# A nanobody against a Thomasclavelia helix-turn-helix protein

Target sequence: MTINDRFKLIRKELGLSQETFGSRIGITNSAVSKIEKGENKVTESLIKLLRSEYKVDPFWLETGIGDDKFTAIPETIIDSLVDEYKLDDYDRFIIEAYVEAPPEQQKAIKDFLLTLAEKAKKKSGG

Starting nanobody sequence: QVQLQESGGGLVQAGGSLRLSCAASGSSISTAPAGWYRQAPGKQREFVAISSGGETDYAGSVKGRFTISRDNAKNTVYLQMNSLEPEDTAVYYCNVRIDGRRYWGQGTQVTVSA

Predicted complex (target, then binder):
């Protein structure tokens, strides 16, 4: 696989359109398409943006070796939630930790919250 | 919760064919990016094939020999492997991404004898 093939793989694994994928790294869907076809290069500035916006490991992107873990959850969405609802640092940390947790941990948290809700319902005369 | 079950691996002679299946439960994978990775002993896991957004893509080493497909009614992803070579010997894992989370199957062994 070439670096351009791995660029395309990132978008496909994240399930993003060329337009959505490109918008977060400051390029058009046409520019994404040309890169994916091998017509344009994956520049050093794009590699930096892929790291910051999608958590792509630059070494893996350049070589195909190592960490291929990346995420579609943009930090700008978390920033928008924090700003919109005036959340504090602990709220941000809780949101990030929950979203990034493995599914079994998320289930455990949900089960606990459901248990609390059921107990609160009984206490209020439910 | 999402669970993936691979099947269809086994021992096959070089030049032969196998079809791998990845059946998902707990969530629909009809719109989810889904793919296949493989890991040979002592090597890192490597990309094989992906189906995402109505498109497919393949590692260069398997292009023209392997075909990924879906059956959304069965909530299943397939990998048709033709013209198998000894270097295709590996544990094959299916992978899906649902709501930003990556899920892996347990793997199925494929062994290609000379």
């Amino acid at each position: 696989m070439t670096i351009n093939d791995r660029f395309k793989l990132i978008r496909k694994e994240l399930g993003l359109s060329q337009e959505t994928f490109g918008s977060r790294i400051g390029i058009t869907n046409s520019a994404v398409s040309k890169i994916e076809k091998g017509e344009n290069k994956v520049t050093e500035s794009l590699i930096k943006l892929l790291r910051s916006e999608y958590k792509v490991d630059p070494f893996w992107l350049e070589t195909g070796i190592g960490d291929d873990k990346f995420t579609a959850i943009p930090e700008t969405i978390i920033d928008s939630l924090v700003d919109e609802y005036k959340l504090d640092d602990y709220d941000r940390f809780i949101i990030e930790a929950y979203v990034e947790a493995p599914p079994e941990q998320q289930k455990a948290i949900k089960d606990f919250l459901l248990t609390l809700a059921e107990k609160a319902k009984k206490k209020s005369g439910g | 919760q999402v669970q993936l079950q691979e099947s269809g691996g086994g021992l096959v002679q070089a030049g032969g064919s196998l079809r791998l299946s990845c059946a998902a439960s707990g969530s629909s994978i009809s719109t989810a990016p889904a793919g296949w990775y493989r890991q040979a002993p002592g090597k890192q896991r490597e990309f094989v094939a992906i189906s995402s957004g109505g498109e497919t893509d393949y590692a260069g080493s398997v292009k023209g020999r392997f075909t990924i497909s879906r059956d959304n009614a069965k909530n299943t992803v397939y990998l048709q492997m033709n013209s198998l070579e000894p270097e295709d010997t590996a544990v094959y894992y299916c992978n899906v991404r649902i709501d930003g989370r990556r899920y892996w199957g347990q793997g199925t062994q494929v062994t290609v004898s000379a």

The target is a helix-turn-helix domain-containing protein from Thomasclavelia. All structures and binding effects here are computed, not measured. Numbering runs sequentially along each chain rather than following an antibody scheme.

The site includes a target helix bearing K8, L9, K12 and E13, a loop from G64 to I73, and a patch around V99. The binder's CDR2 lies against the helix, while its CDR3 spans helix and loop. The starting nanobody is the first running best.

## The helix face and the CDR3 arginines

Binder P33 rests against target E13 and G15, binder I50 against target L9, K12 and E13, and binder R101 grazes the target's V99 patch. What do P33→I, I50→L and R101→S do together?

Predicted affinity falls sharply, and the model finds no reliable pose. Reshaping two contacts may spoil the fit to the helix, but no single change can be blamed.

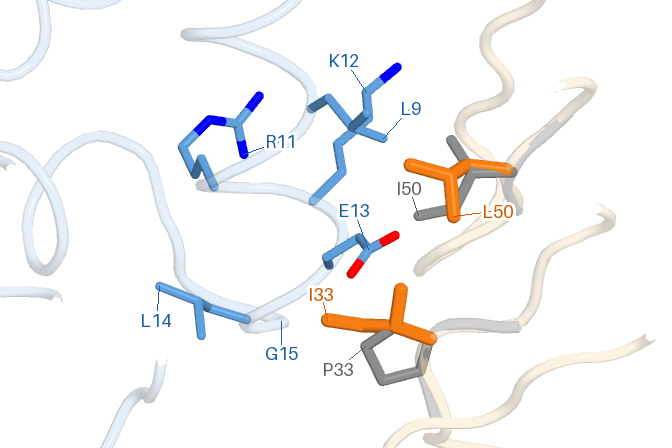
P33→I and I50→L are overlaid on the earlier pose, with old side chains gray, new ones orange, and target residues including L9, K12 and E13 blue. Each close-up shows one of several predicted models, with close polar atoms joined by dashes; the discussion ignores those that don't recur across predictions.

Binder R97 forms a salt bridge with target E13, hydrogen-bonds to the target backbone at E13 and F70, and touches target L14. Binder D57 brushes target K8 and K12, while binder I98 has no steady partner. What follows from D57→E, R97→Y and I98→M?

The modelled interaction gets weaker, and the binder's placement becomes uncertain. Losing arginine's polar network is a plausible cause, though it is not isolated here.

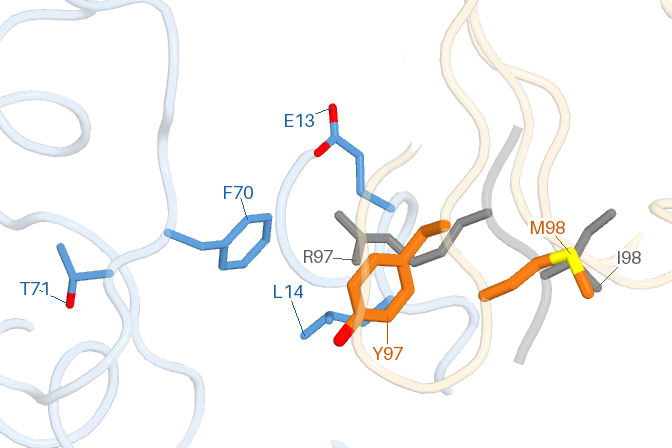
R97→Y and I98→M appear with target E13, L14 and F70.

What about D57→N alone, at that light contact with target K8 and K12?

This design is much less likely to bind, by the model, and has no dependable pose. The change removes a negative charge near two lysines, but such faint contacts do not explain so large an effect.

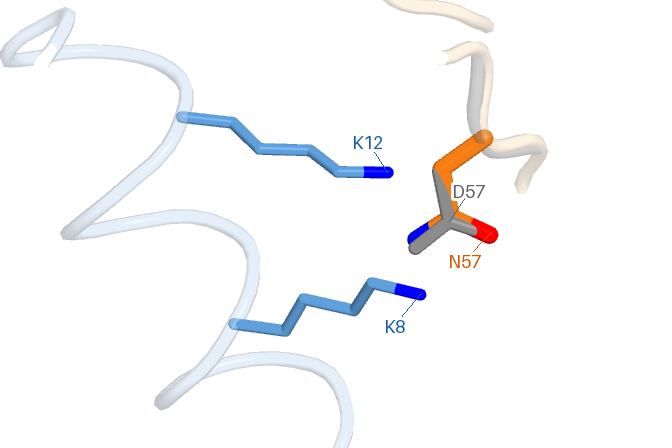
D57→N is overlaid on the earlier pose beside target K8 and K12.

Binder S52 sits against target K12 and hydrogen-bonds to its backbone. Binder R101 skims the V99 patch, and binder R102 forms salt bridges with target E13 and D68. How do S52→Q, R101→K and R102→N fare?

The combination is predicted to be strongly deleterious, with no clear docking arrangement. Glutamine may be too long for serine's place, although the three effects cannot be separated.

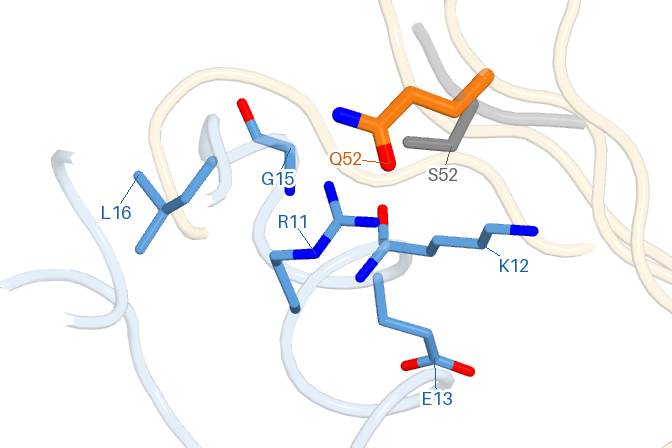
S52→Q is overlaid on the earlier pose near target R11, K12 and E13.

Binder E55 makes salt bridges with target R11 and K12. What does E55→I do?

Predicted affinity drops steeply, and no trustworthy pose emerges. Isoleucine cannot pair with these positive charges, which probably accounts for the loss.

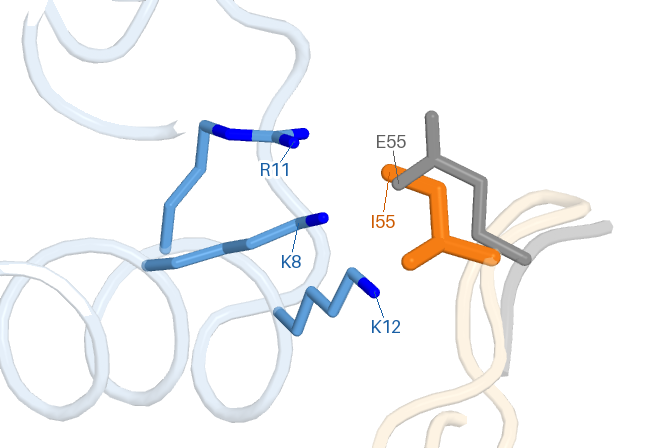
E55→I is set into the earlier pose by target K8, R11 and K12.

What happens when S52→Y alone replaces the serine bonded to the backbone of target K12?

The modelled interaction gets far weaker, leaving the pose unresolved. Tyrosine keeps a hydroxyl, but its ring likely cannot fit so close to the target backbone.

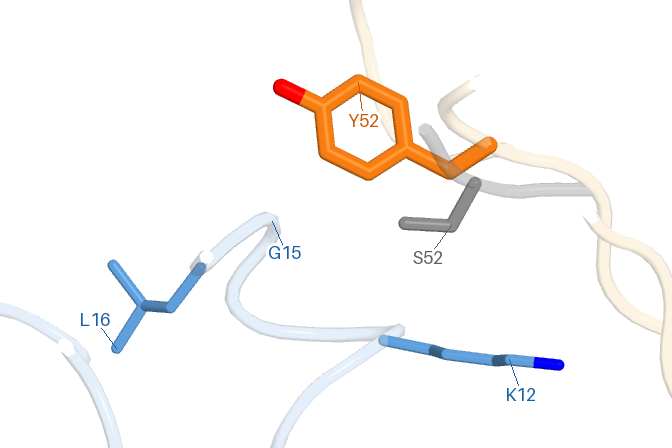
S52→Y is overlaid on the earlier pose near target K12, G15 and L16.

## CDR3 and the target loop

Binder R102 pairs with target E13 and D68 and also hydrogen-bonds to the latter's backbone. What does R102→N do by itself?

It is predicted to be roughly neutral, and the running best stays. The pose shifts, N102 only grazes target E13, and binder R97 loses its bonds to that glutamate. The contacts do not explain this tolerance, which suggests that R102→N alone did not cause the earlier triple change's loss.

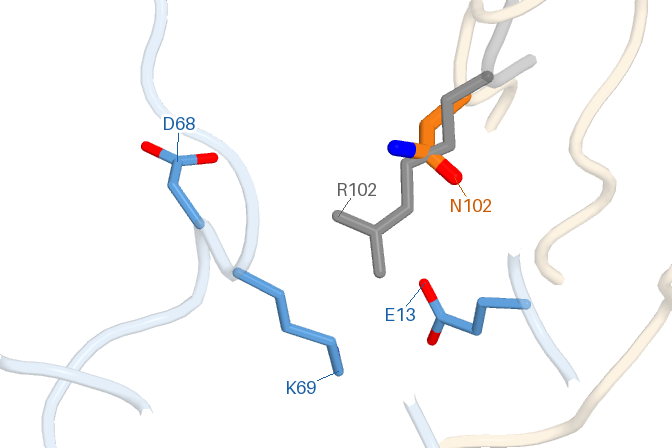
R102→N appears with target E13, D68 and K69.

Binder G100 makes no lasting contact with the target. What is the effect of G100→F?

Predicted affinity rises, and this design becomes the running best. F100 lies against target A72 and I73, probably burying nonpolar surface that glycine cannot reach.

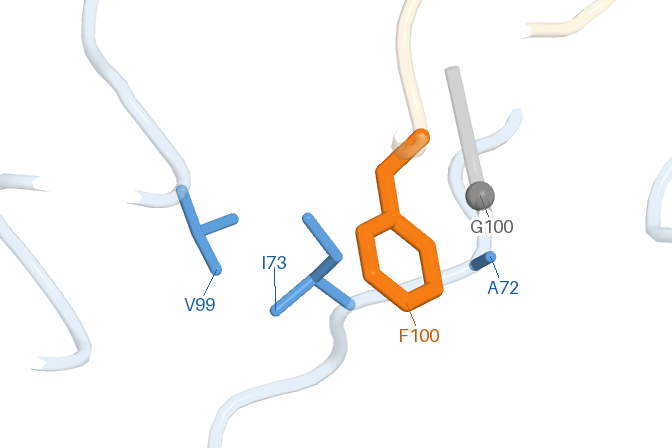
G100→F appears with target A72, I73 and V99.

## Across helix and loop

In the running best, binder P33 touches target E13, binder S52 bonds to target K12, and binder F100 covers target A72 and I73. What comes of P33→D, S52→N and F100→K?

By the model, binding becomes far less likely, with no convincing pose. Aspartate may repel target E13, asparagine may crowd the helix, and lysine may suit the nonpolar patch poorly; their shares are unknown.

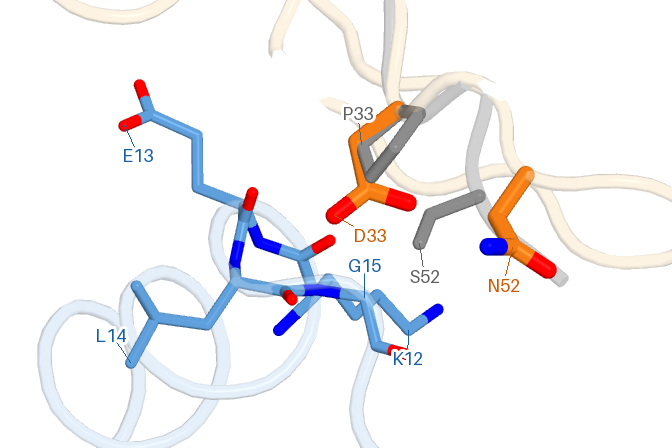
P33→D and S52→N are overlaid on the earlier pose beside target K12 through G15.

Binder Y103 has no steady contact, while S52 and F100 hold the contacts just described. How does a design with S52→E, F100→V and Y103→A compare?

Predicted affinity falls a long way, and the binder cannot be placed reliably. A larger residue at position 52 again accompanies a loss, but valine's shorter reach or the removal of Y103 could also contribute.

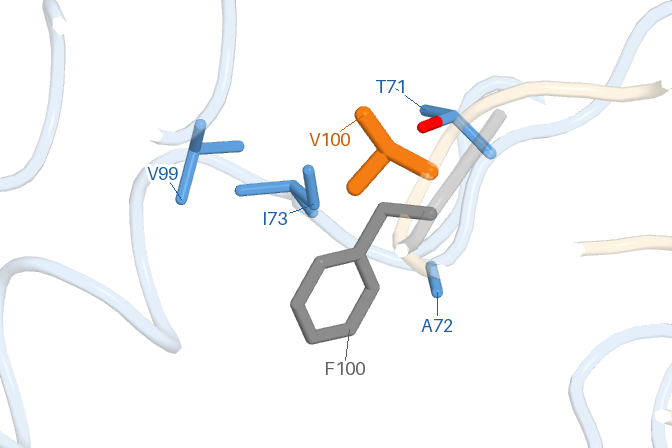
F100→V is set into the earlier pose near target A72, I73 and V99.

Binder I50 rests on target K12 and E13, binder D57 now forms a salt bridge with target K8, and binder Y103 remains unengaged. What do I50→R, D57→A and Y103→D bring?

Together they are predicted to be highly deleterious, and the pose is undetermined. Adding a positive charge beside target K12 while removing the partner of target K8 may make the helix face repulsive.

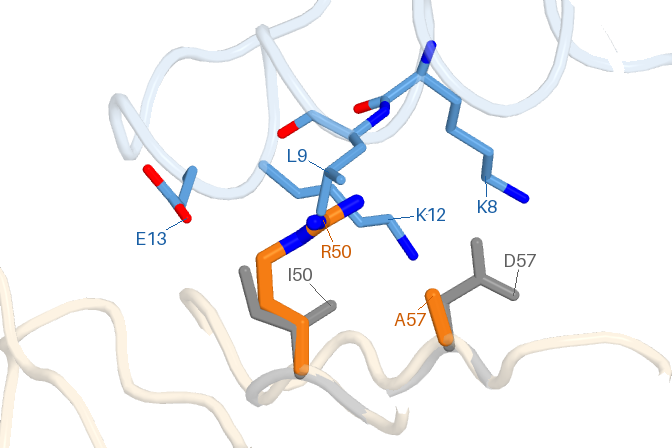
I50→R and D57→A are overlaid on the earlier pose by target K8, L9, K12 and E13.

Binder R97 links target E13 and F70, binder I98 has no regular partner, and binder F100 meets target A72 and I73. What results from R97→Y, I98→L and F100→G?

The modelled interaction gets weaker. Y97 leans on target E13 and L14 without arginine's bonds, and G100 loses the loop contact. Binder P33 gains contact with target G15, but binder R45 and R102 lose their salt bridges to target D68. A looser hold on the loop is the likely combined cost.

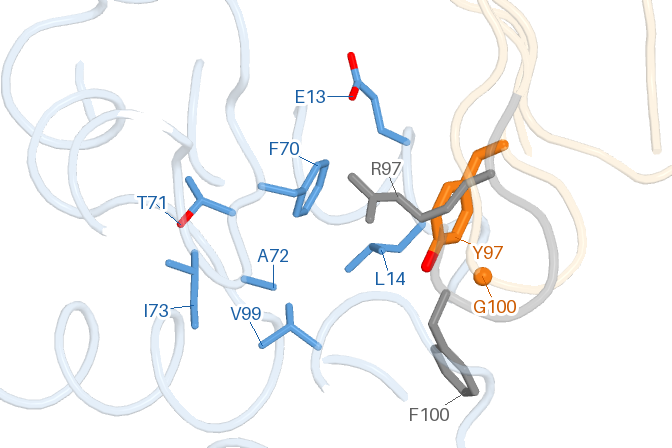
R97→Y and F100→G appear with target E13, L14, F70, A72 and I73.

## The centre and rims of the site

Binder R101 has no persistent target contact in the running best. What does R101→Y do?

Predicted affinity is about unchanged, and the change is not kept. Y101 touches target P102 and binder Y103 gains a hydrogen bond to target E104, while binder R97 loses its salt bridge with target E13. These effects may cancel.

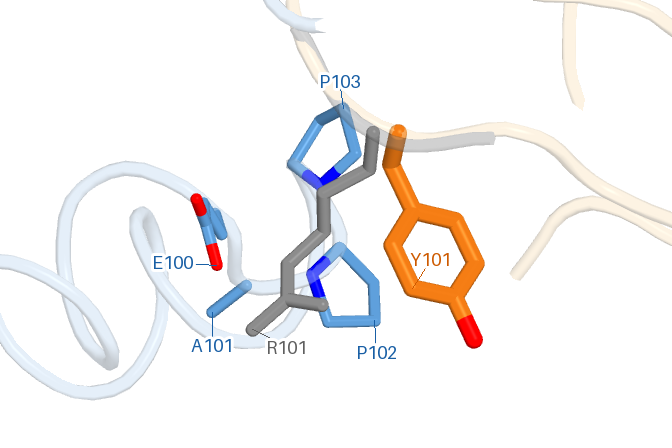
R101→Y appears with target E100 through P103.

Binder R97 pairs with target E13 and bonds to the target backbone at E13 and F70. How does R97→K fare?

The modelled interaction gets much weaker, with no credible pose. Lysine keeps the charge, so the position probably depends on arginine's flat, branched tip, which can donate hydrogen bonds in several directions.

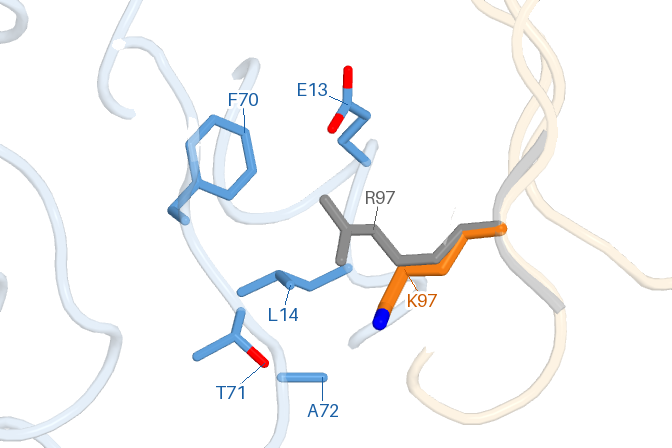
R97→K is overlaid on the earlier pose near target E13, L14 and F70.

Binder D57 pairs with target K8, while binder R101 and Y103 lack steady contacts. What follows from D57→W, R101→N and Y103→R?

The set is predicted to be beneficial, and all three join F100 in the running best. W57 spreads over target D5, K8 and L9, binder R103 meets target P103, and binder N101 skims the V99 patch. Binder Y37 and S52 also gain contacts with target E13 and K12, respectively. Tryptophan's broad surface may more than replace the salt bridge, as asparagine's could not, but no one change can claim the gain.

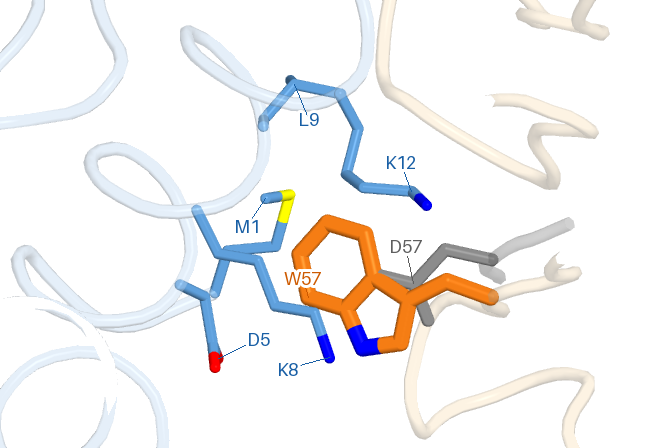
D57→W appears with target M1, D5, K8 and L9.

Binder N95 makes only glancing contact with target E13. What does N95→S do?

This design is more likely to bind, by the model, and becomes the running best. S95 still only brushes target E13, and binder R97 loses its salt bridge to that residue, so the contacts leave the gain unexplained.

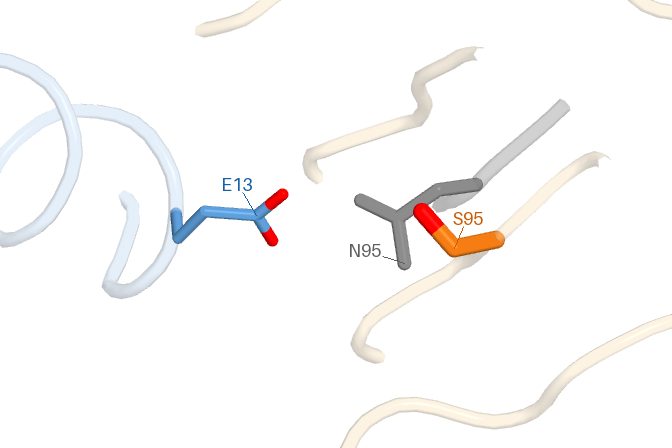
N95→S appears beside target E13.

## The whole interface

The overall best design carries D57→W, N95→S, G100→F, R101→N and Y103→R. Its predicted binding is far stronger than the starting nanobody's, with moderate confidence in the modelled interface.

Final sequence: QVQLQESGGGLVQAGGSLRLSCAASGSSISTAPAGWYRQAPGKQREFVAISSGGETWYAGSVKGRFTISRDNAKNTVYLQMNSLEPEDTAVYYCSVRIDFNRRWGQGTQVTVSA

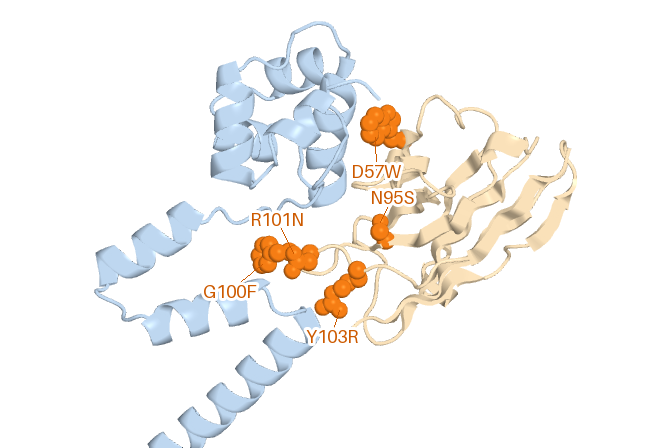
The final complex shows the target in pale blue and the binder in pale orange, with side chains that differ from the start as orange spheres.

Along the target helix, the predictions favor a binder with small, hydrogen-bonding S52 and acidic E55, both meeting target K12. They also favor binder R97, linking the target backbone at E13 and F70. Binder P33 and I50 are sensible to keep, though they are changed only in combinations. Framework Y37, Q44, R45 and F47 add contacts whose importance is untested.

At the rims, the predictions favor large aromatic side chains: binder F100, which ends up against target I73 and V99, and binder W57 on the helix, supported only together with N101 and R103. Serine is preferred to asparagine at binder position 95, while positions 101 and 102 tolerate some variation. The predictions argue against bulk at 52, a nonpolar replacement at 55, asparagine at 57, and treating lysine as a substitute for R97.